# Reading a HicA binding site, one replacement at a time

A lysine on an exposed strand sets the character of this site. Its long side chain ends in a positive charge, and the starting antibody meets it with a cluster of acidic residues. The target is a bacterial addiction module toxin of the HicA family, small RNA-cleaving proteins that bacteria keep in check with a partner antitoxin. Every structure and every outcome below is computed, and no experiment has confirmed any of them.

Target sequence: MEQDSRKIIAKLKRDGFELVKVKGSHHKFKKDGKVVIVPHPKKNLPIGTARSIAQQAGWLKKGEEE

The binder is an antibody Fv with a heavy chain (HC) and a light chain (LC), each numbered sequentially along the chain shown.

Starting design: VH: QVQLVQSGAEVKKPGSSVKVSCKASGGSITDDIISWVRQAPGQGLEWMGWILLIVDSTNYAQKFQGRVIITADESSNTAYMELNSLKSEDTAVYYCAKLNDDDDDDGGEDDASGLGIWGQGTMVTVSS VL: DIVLTQTPLSLPVSLGDQASISCRSSQSIDPDDDDTYLHWYLQKPGQSPKLLIYKFSNRFSGVPDRFSGSGSGTDFTLKISRVEAEDLGVYFCSQEDEYMRYTFGAGTKLELK

Structure prediction before any mutation:
């Protein structure tokens, strides 16, 4: 599970998400109705936050969402 | 307190390009939204685009898409706006401005906005 | 595209007067997370614009409390309770869309009678 916000954002951009809004540390990315919010910069996101980001981005396999 | 200091006035010929610099002091521009706004003599304000260096993202106004390039350099703490294929209508004062990026208090629900800190402006005159 | 219409374009005043400047948007300015991204700036002669009010009613740091903003939907107002000489200049409203892009009104010049 990737927890470095810089690497997460790079992956979001490769997947076609674009930055739409920044509120404090919260960076909002959007692609085709999917919305992902990434706290940035954070070298080591809490694992629950990183999992939630991966789920919203569609990166998790079925059965890993817990 | 962040301050933005811009490069000096320029006189350009039609068809040329200009690159205006905006150097920050008292803070890093890396995680700030930096916008460029211009004002033709006696006219209102016109937003041109923004950059956020830490995300390597730009957004340009449709009117300037294809002619404007906004960049930033972390090591010099400087943002740049380049406008190509200059015309007499591009004669204006060009400002850089920092988004009023308030202190995040708790989860980012209440935040500041608006263009809070402005450079002093750079007059660009395009004449034959 | 949202068009911001400011009225009046010129507002002659005497020092000490109350002043009221209107900004009307062509469409309702939709809240983003319950926020309305309409801002006010003052540009004094020969100076850069300065932020006065952000998100329609919040005073920016260092702005005197004689400045206040109000409004909703399409109609927004900037009020100055007692005009001082340092308040003279051109006032711009602006809106910020969901992509942090800006549009500005044409300005209202506050000037002495």
């Amino acid at each position: 599970m990737e927890q470095d916000s810089r690497k997460i954002i790079a992956k979001l951009k490769r997947d076609g998400f674009e930055l739409v809004k920044v509120k404090g540390s919260h960076h909002k990315f959007k692609k085709d109705g999917k919305v992902v919010i990434v706290p940035h910069p954070k070298k080591n996101l809490p694992i629950g936050t990183a999992r939630s980001i991966a789920q919203q981005a569609g990166w998790l396999k079925k059965g890993e969402e817990e | 307190q962040v301050q933005l200091v811009q490069s000096g006035a320029e006189v350009k010929k039609p068809g040329s390009s200009v690159k205006v610099s905006c150097k920050a002091s008292g803070g890093s521009i890396t995680d700030d939204i930096i916008s460029w706004v211009r004002q033709a003599p006696g006219q209102g304000l016109e937003w041109m685009g923004w950059i956020l260096l830490i995300v390597d993202s730009t957004n340009y106004a449709q009117k300037f898409q294809g002619r404007v390039i906004i960049t930033a350099d972390e090591s010099s703490n400087t943002a740049y706006m380049e406008l190509n294929s200059l015309k007499s209508e591009d004669t204006a004062v060009y400002y850089c401005a920092k988004l009023n990026d308030d202190d995040d208090d708790d989860g980012g629900e209440d935040d500041a906005s608006g263009l809070g800190i402005w450079g002093q402006g750079t007059m660009v005159t395009v004449s034959s | 595209d949202i068009v911001l219409t400011q009225t009046p374009l010129s507002l002659p005043v005497s020092l000490g007067d109350q002043a009221s400047i209107s900004c009307r948007s062509s469409q309702s300015i939709d809240p983003d997370d319950d926020d309305t991204y309409l801002h006010w700036y003052l540009q004094k002669p020969g100076q850069s614009p300065k932020l006065l009010i952000y998100k329609f009613s919040n005073r920016f740091s260092g702005v005197p409390d004689r400045f206040s903003g109000s409004g909703s939907g399409t109609d927004f107002t900037l009020k100055i309770s007692r005009v001082e000489a340092e308040d003279l200049g051109v006032y711009f409203c602006s809106q910020e869309d969901e992509y942090m892009r800006y549009t500005f009104g044409a300005g209202t010049k506050l000037e002495l009678k």

The lysine is target Lys23. In the starting model LC Asp32 and Asp33 form salt bridges with it, and LC Tyr37 adds a hydrogen bond. Next door, LC Glu96 pairs with target Lys21. The heavy chain covers the greasier side, with HC Trp50 and Leu52 on target Leu19 and HC Val55 on target Ile9. Each variant below is compared with the template, meaning the best design so far.

## HC L52Y

What's the verdict on HC L52Y, a replacement in CDR-H2?

Result: Favourable; predicted binding improves, and the variant becomes the template. Leu52 rests on target Leu19. Tyr52 keeps that contact, reaches target His27 and forms a hydrogen bond with it. A likely reason is that tyrosine offers both an aromatic ring and a polar hydroxyl, while leucine can only make greasy contacts. HC Trp50 and Ser57 lose their contacts with Leu19, so the gain has a cost.

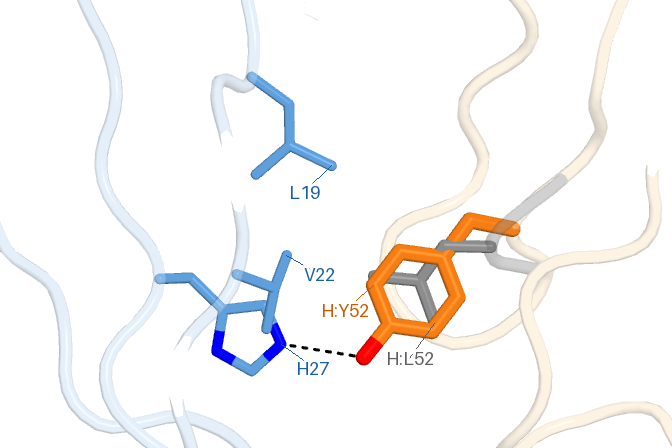
HC L52Y beside target Leu19, Val22 and His27, with the old side chain in gray, the new one in orange and the target's residues in blue. Only one of the repeated predictions is pictured each time, with dashes for its possible hydrogen bonds; the description keeps to bonds found in a majority of the models.

## LC M100F

Does LC M100F, in CDR-L3, weaken binding?

Result: Yes, the prediction is weaker binding, and the template stays. Met100 lies across target Leu19, Lys21 and Val22. Phe100 keeps the last two and swaps Leu19 for Val20, so its own contacts look sound. The losses are around it: LC Glu96 gives up its salt bridge with Lys21, and LC Glu98 its backbone hydrogen bond to the same residue. Perhaps the bulkier, stiffer ring disturbs its acidic neighbours.

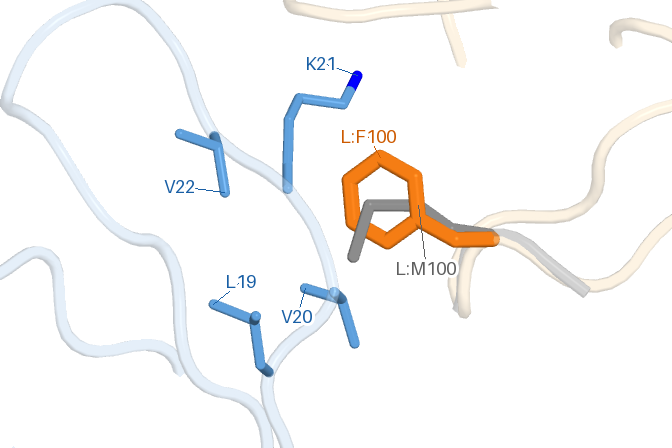
LC M100F beside target Leu19, Val20, Lys21 and Val22.

## LC Y99R

After LC Y99R, one position earlier in CDR-L3, does the binder attach to the target better than before?

Result: No, it is predicted to attach less well, and the template stays. Tyr99 touches target Glu18 and Val20; Arg99 holds only Val20. The backbone hydrogen bonds from HC Ile54 to target His40 and from LC Glu98 to target Lys21 also disappear. One inference is that exchanging an aromatic ring for a flexible, charged chain costs some packing here.

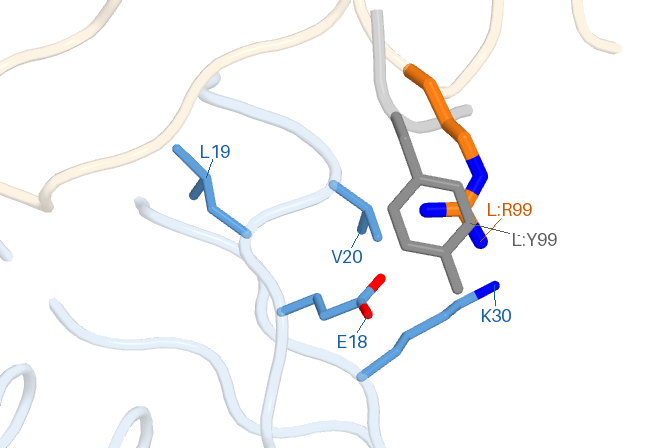
LC Y99R beside target Glu18, Leu19, Val20 and Lys30.

## HC A112L

What's the verdict on HC A112L, in CDR-H3?

Result: Unfavourable, with weaker predicted binding; the template stays. Neither Ala112 nor Leu112 has a steady contact with the target, so the effect must be indirect. HC Ile54 loses its backbone hydrogen bond to target His40 and its contact with target Pro41, while LC Glu98 lets go of target Lys21. Leucine is much larger than alanine, and the extra bulk may push the loop out of its earlier arrangement.

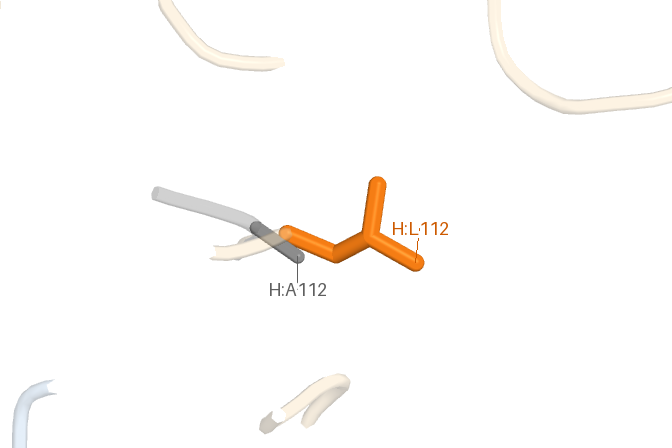
HC A112L, with the old binder laid onto the new pose and no target residue close enough to be drawn.

## HC V55I / LC M100F

Does pairing HC V55I, in CDR-H2, with LC M100F weaken binding?

Result: Yes, by a large margin in the prediction, and the template stays. In the template, Val55 touches target Ile9 and His27 and its backbone hydrogen-bonds to target Lys13, while Met100 covers Leu19, Lys21 and Val22. The model of the variant is too uncertain to say what replaces those contacts. M100F is already unfavourable alone, but the share owed to V55I can't be separated.

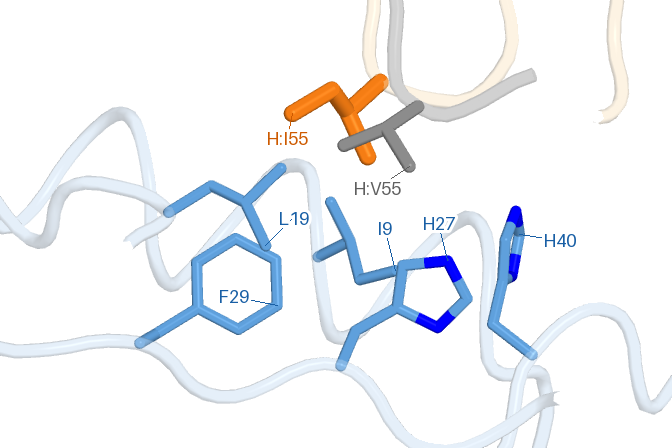
HC V55I beside target Ile9, Leu19, His27, Phe29 and His40.

## HC I54L / HC G107D

With HC I54L in CDR-H2 and HC G107D in CDR-H3, does the binder attach to the target better than before?

Result: Yes, it is predicted to attach better, and both replacements enter the template. Leu54 keeps the contact with target His40 and the backbone hydrogen bond to it, but gives up target Pro41. Asp107, like Gly107, has no steady contact. Nothing in these contacts explains the gain, and the two replacements can't be credited separately.

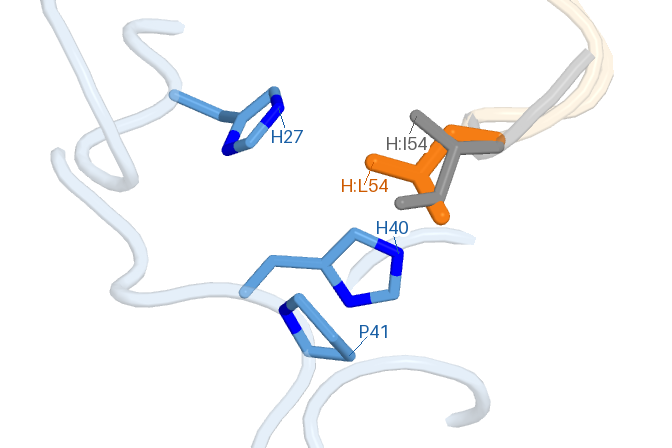
HC I54L beside target His27, His40 and Pro41.

## LC Y99K / LC M100P

What's the verdict on LC Y99K combined with LC M100P?

Result: Unfavourable, with far weaker predicted binding; the template stays. Tyr99 loses its hold on target Glu18 and Val20, and Lys99 only grazes Val20 and Val22. Met100 covers Leu19 and Lys21, whereas Pro100 reaches just Val22. The whole binder also settles into a different pose. Proline's rigid ring restricts the backbone, which may reshape the loop, though the pair doesn't show which replacement does the damage.

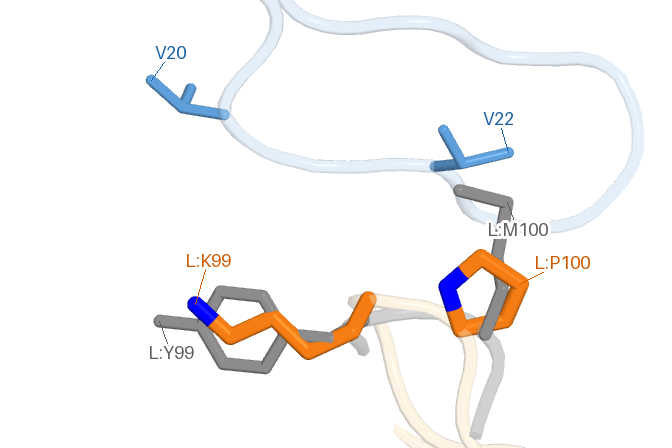
LC Y99K and LC M100P beside target Val20 and Val22, with the old binder laid onto the new pose.

## HC L54F

Does HC L54F, back in CDR-H2, weaken binding?

Result: Yes, predicted binding is weaker, and the template stays. Leu54 sits on target His40 and its backbone hydrogen-bonds there. Phe54 leaves both behind and turns up against target Arg6 and Ile9, while HC Val55 loses target Phe29. The larger ring probably doesn't fit where leucine did. A new salt bridge from LC Asp33 to target Lys23 doesn't make up the difference.

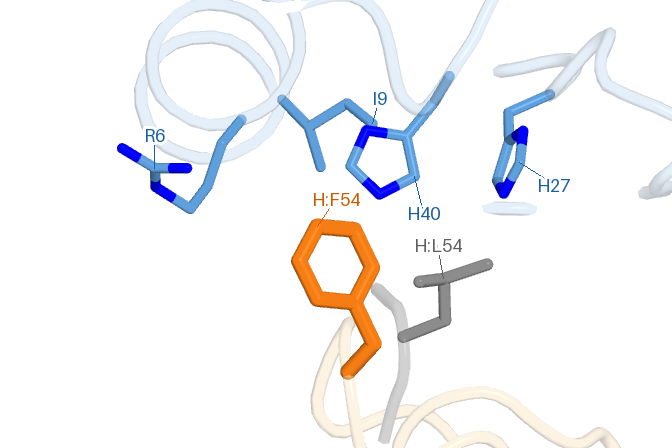
HC L54F beside target Arg6, Ile9, His27 and His40.

## HC T30K / LC Y102F

Could you be kind and say whether, after HC T30K in CDR-H1 and LC Y102F in CDR-L3, the binder attaches better than before?

Result: Yes, the prediction is better attachment, and both replacements join the template. Neither position has a steady target contact before or after: not Thr30 or Lys30, and not Tyr102 or Phe102. The contacts therefore offer no explanation, and the gain belongs to the pair.

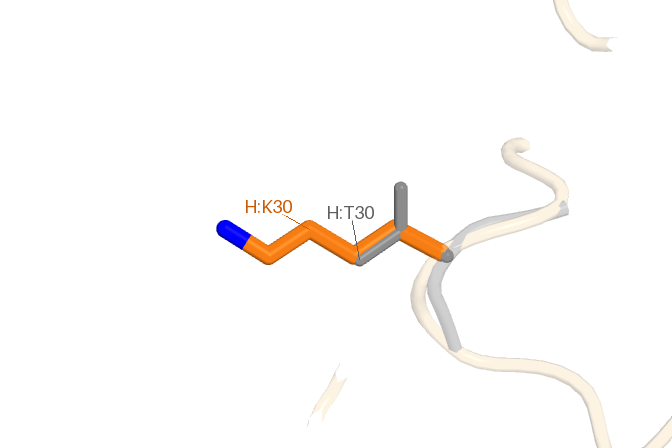
HC T30K, with no target residue close enough to be drawn.

## HC D111E / LC M100F

What's the verdict on HC D111E, in CDR-H3, together with LC M100F?

Result: Unfavourable, with weaker predicted binding; the template stays. Asp111 has no steady contact in the template, while the longer Glu111 touches target Lys21 and Lys23 and forms a salt bridge with Lys21. Yet LC Glu96 loses its own salt bridge with Lys21, and LC Tyr37 and Glu98 lose contact there too. One acid seems to have taken another's place, which would bring little net gain. Phe100 still covers Leu19, Val20 and Lys21.

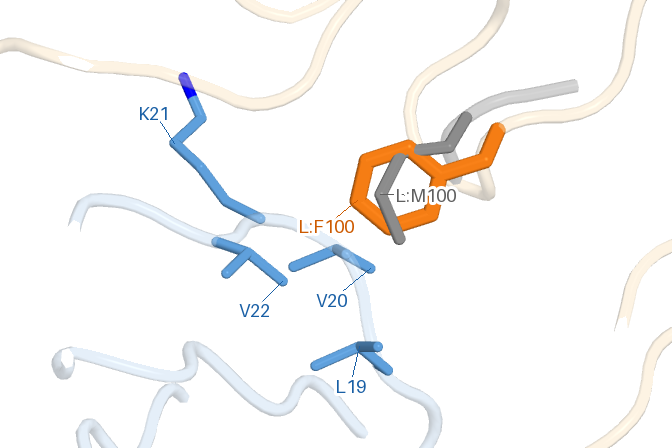
LC M100F beside target Leu19, Val20, Lys21 and Val22.

## LC Y99R, on the newer template

Does LC Y99R weaken binding now that the template has changed?

Result: No, this time it is predicted to strengthen it, and the variant becomes the template. Arg99 again keeps target Val20 and drops Glu18, and the backbone hydrogen bonds from HC Leu54 to His40 and LC Glu98 to Lys21 are lost once more. What differs is HC Asp101, whose side chain now hydrogen-bonds to the backbone of target Gly24. That new polar contact may tip the balance, but the arginine's own contacts don't account for the reversal.

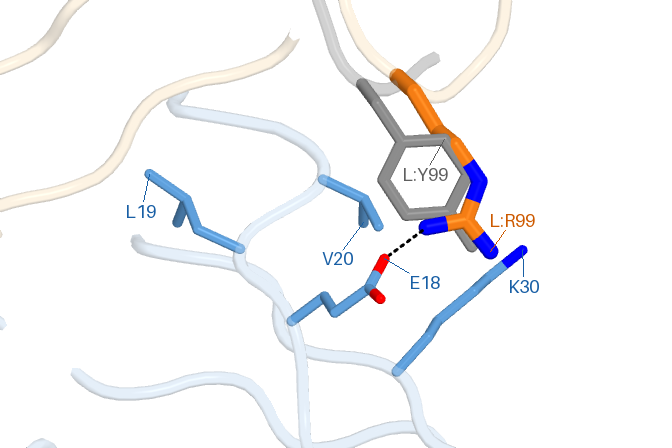
LC Y99R beside target Glu18, Leu19, Val20 and Lys30.

## HC V55I / HC D110A

With HC V55I and HC D110A, does the binder attach to the target better than before?

Result: No, it is predicted to attach far less well, and the template stays. Ile55 keeps everything Val55 had, namely target Leu19, Phe29 and the backbone hydrogen bond to Lys13, and adds Ile9. Position 110 has no steady contact with either side chain. On contacts alone this should not be a large loss, so the cause stays open, as does the share of each replacement.

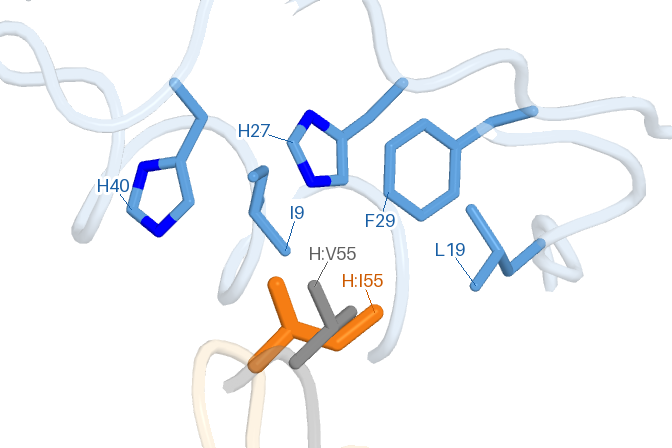
HC V55I beside target Ile9, Leu19, His27, Phe29 and His40.

## LC M100F, on the newer template

What's the verdict on LC M100F when it is tried alone again?

Result: Unfavourable, with far weaker predicted binding; the template stays. Met100 now touches only target Lys21, and Phe100 adds Leu19 and Val20. Even so, the pose shifts, and HC Ile33 and Tyr52 both lose target Val22. The ring's size may again be the trouble, gaining contacts locally while upsetting the fit elsewhere.

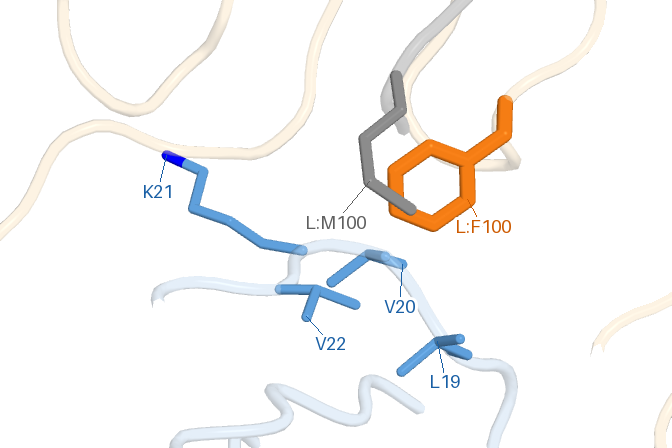
LC M100F beside target Leu19, Val20, Lys21 and Val22.

## HC D102R / LC E98M

Does combining HC D102R, in CDR-H3, with LC E98M weaken binding?

Result: Yes, by a large margin in the prediction, and the template stays. Asp102 touches target Lys23, and Arg102 has no steady contact. Glu98 lies loosely near Val20, Lys21 and Lys30, while Met98 settles on Lys21. The pose shifts as well. A fair inference is that removing two negative charges, and adding a positive one, suits a lysine-rich surface badly. The pair can't be split.

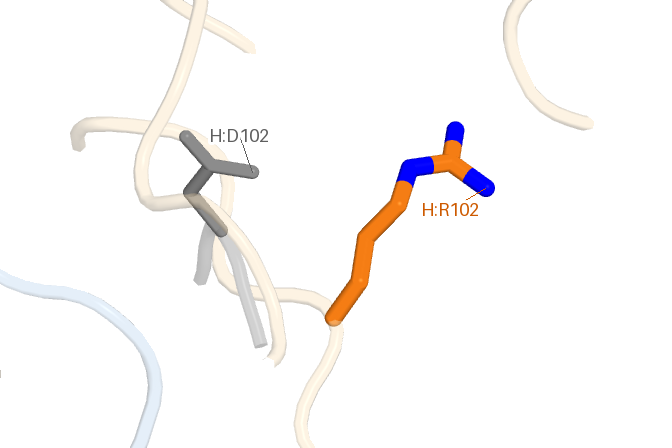
HC D102R, with the old binder laid onto the new pose and no target residue close enough to be drawn.

## HC A112L / LC M100F

After HC A112L and LC M100F together, does the binder attach better than before?

Result: No, it is predicted to attach far less well, and the template stays. Leu112 now reaches target Val22, and Phe100 spreads over Leu19, Val20, Lys21 and Val22. Still, the pose shifts and HC Ile33 and Tyr52 lose Val22. Both replacements add bulk, which may be more than this packed region can take.

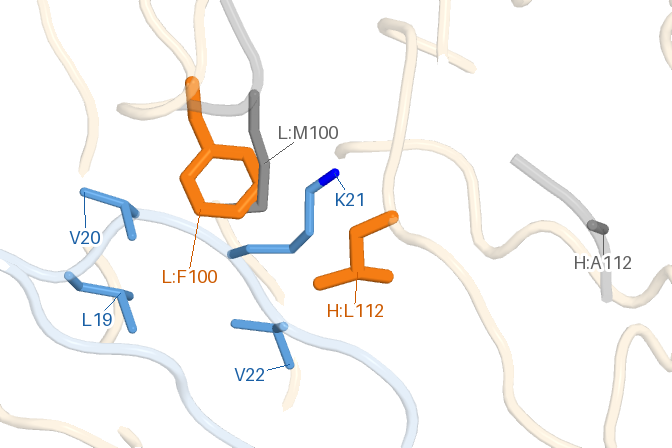
HC A112L and LC M100F beside target Leu19, Val20, Lys21 and Val22.

## The best design

The best design overall is the template set by the second LC Y99R variant. It carries HC T30K, L52Y, I54L and G107D with LC Y99R and Y102F, and its predicted binding is far better than the starting design's.

Final design: VH: QVQLVQSGAEVKKPGSSVKVSCKASGGSIKDDIISWVRQAPGQGLEWMGWIYLLVDSTNYAQKFQGRVIITADESSNTAYMELNSLKSEDTAVYYCAKLNDDDDDDDGEDDASGLGIWGQGTMVTVSS VL: DIVLTQTPLSLPVSLGDQASISCRSSQSIDPDDDDTYLHWYLQKPGQSPKLLIYKFSNRFSGVPDRFSGSGSGTDFTLKISRVEAEDLGVYFCSQEDERMRFTFGAGTKLELK

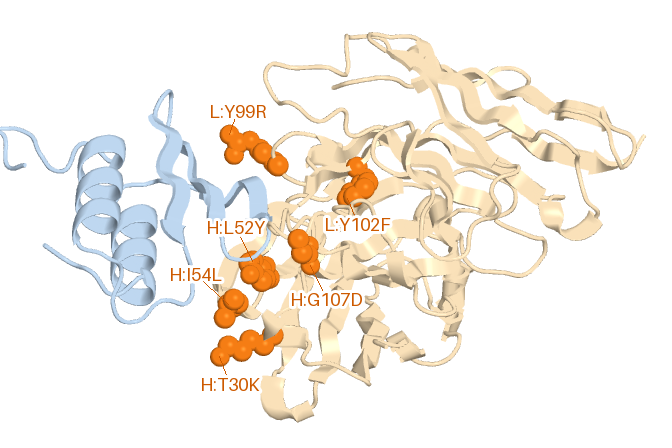
The whole final complex, with the target in pale blue, the binder in pale orange and the side chains that differ from the start as orange spheres.

## What this target wants from a binder

The predictions favor acidic side chains facing the target's lysines. In the final model LC Asp35 pairs with Lys23 and LC Glu96 with Lys21, while HC Asp102 touches Lys23 and HC Asp101 bonds to the backbone of Gly24. Swapping acid for arginine at HC 102 looks costly, though it was only tried alongside the loss of LC Glu98.

On the heavy chain, position 52 favors tyrosine, which can both pack on Leu19 and hydrogen-bond to His27. Position 54 favors a mid-sized aliphatic residue against His40: phenylalanine is unfavourable, and leucine's advantage over isoleucine is tied to G107D. Valine is the safer choice at 55, since both variants with isoleucine fare far worse, but each carried a second replacement.

On the light chain, position 100 favors flexible methionine. Phenylalanine is unfavourable in every variant that has it, including both where it is the only change, and proline appears only in a poor pair. Position 99 depends on context, as arginine hurts in an early template and helps in a later one. Finally, the predictions advise against adding bulk at HC 112, and against judging a replacement by its own new contacts when its neighbours may be losing theirs.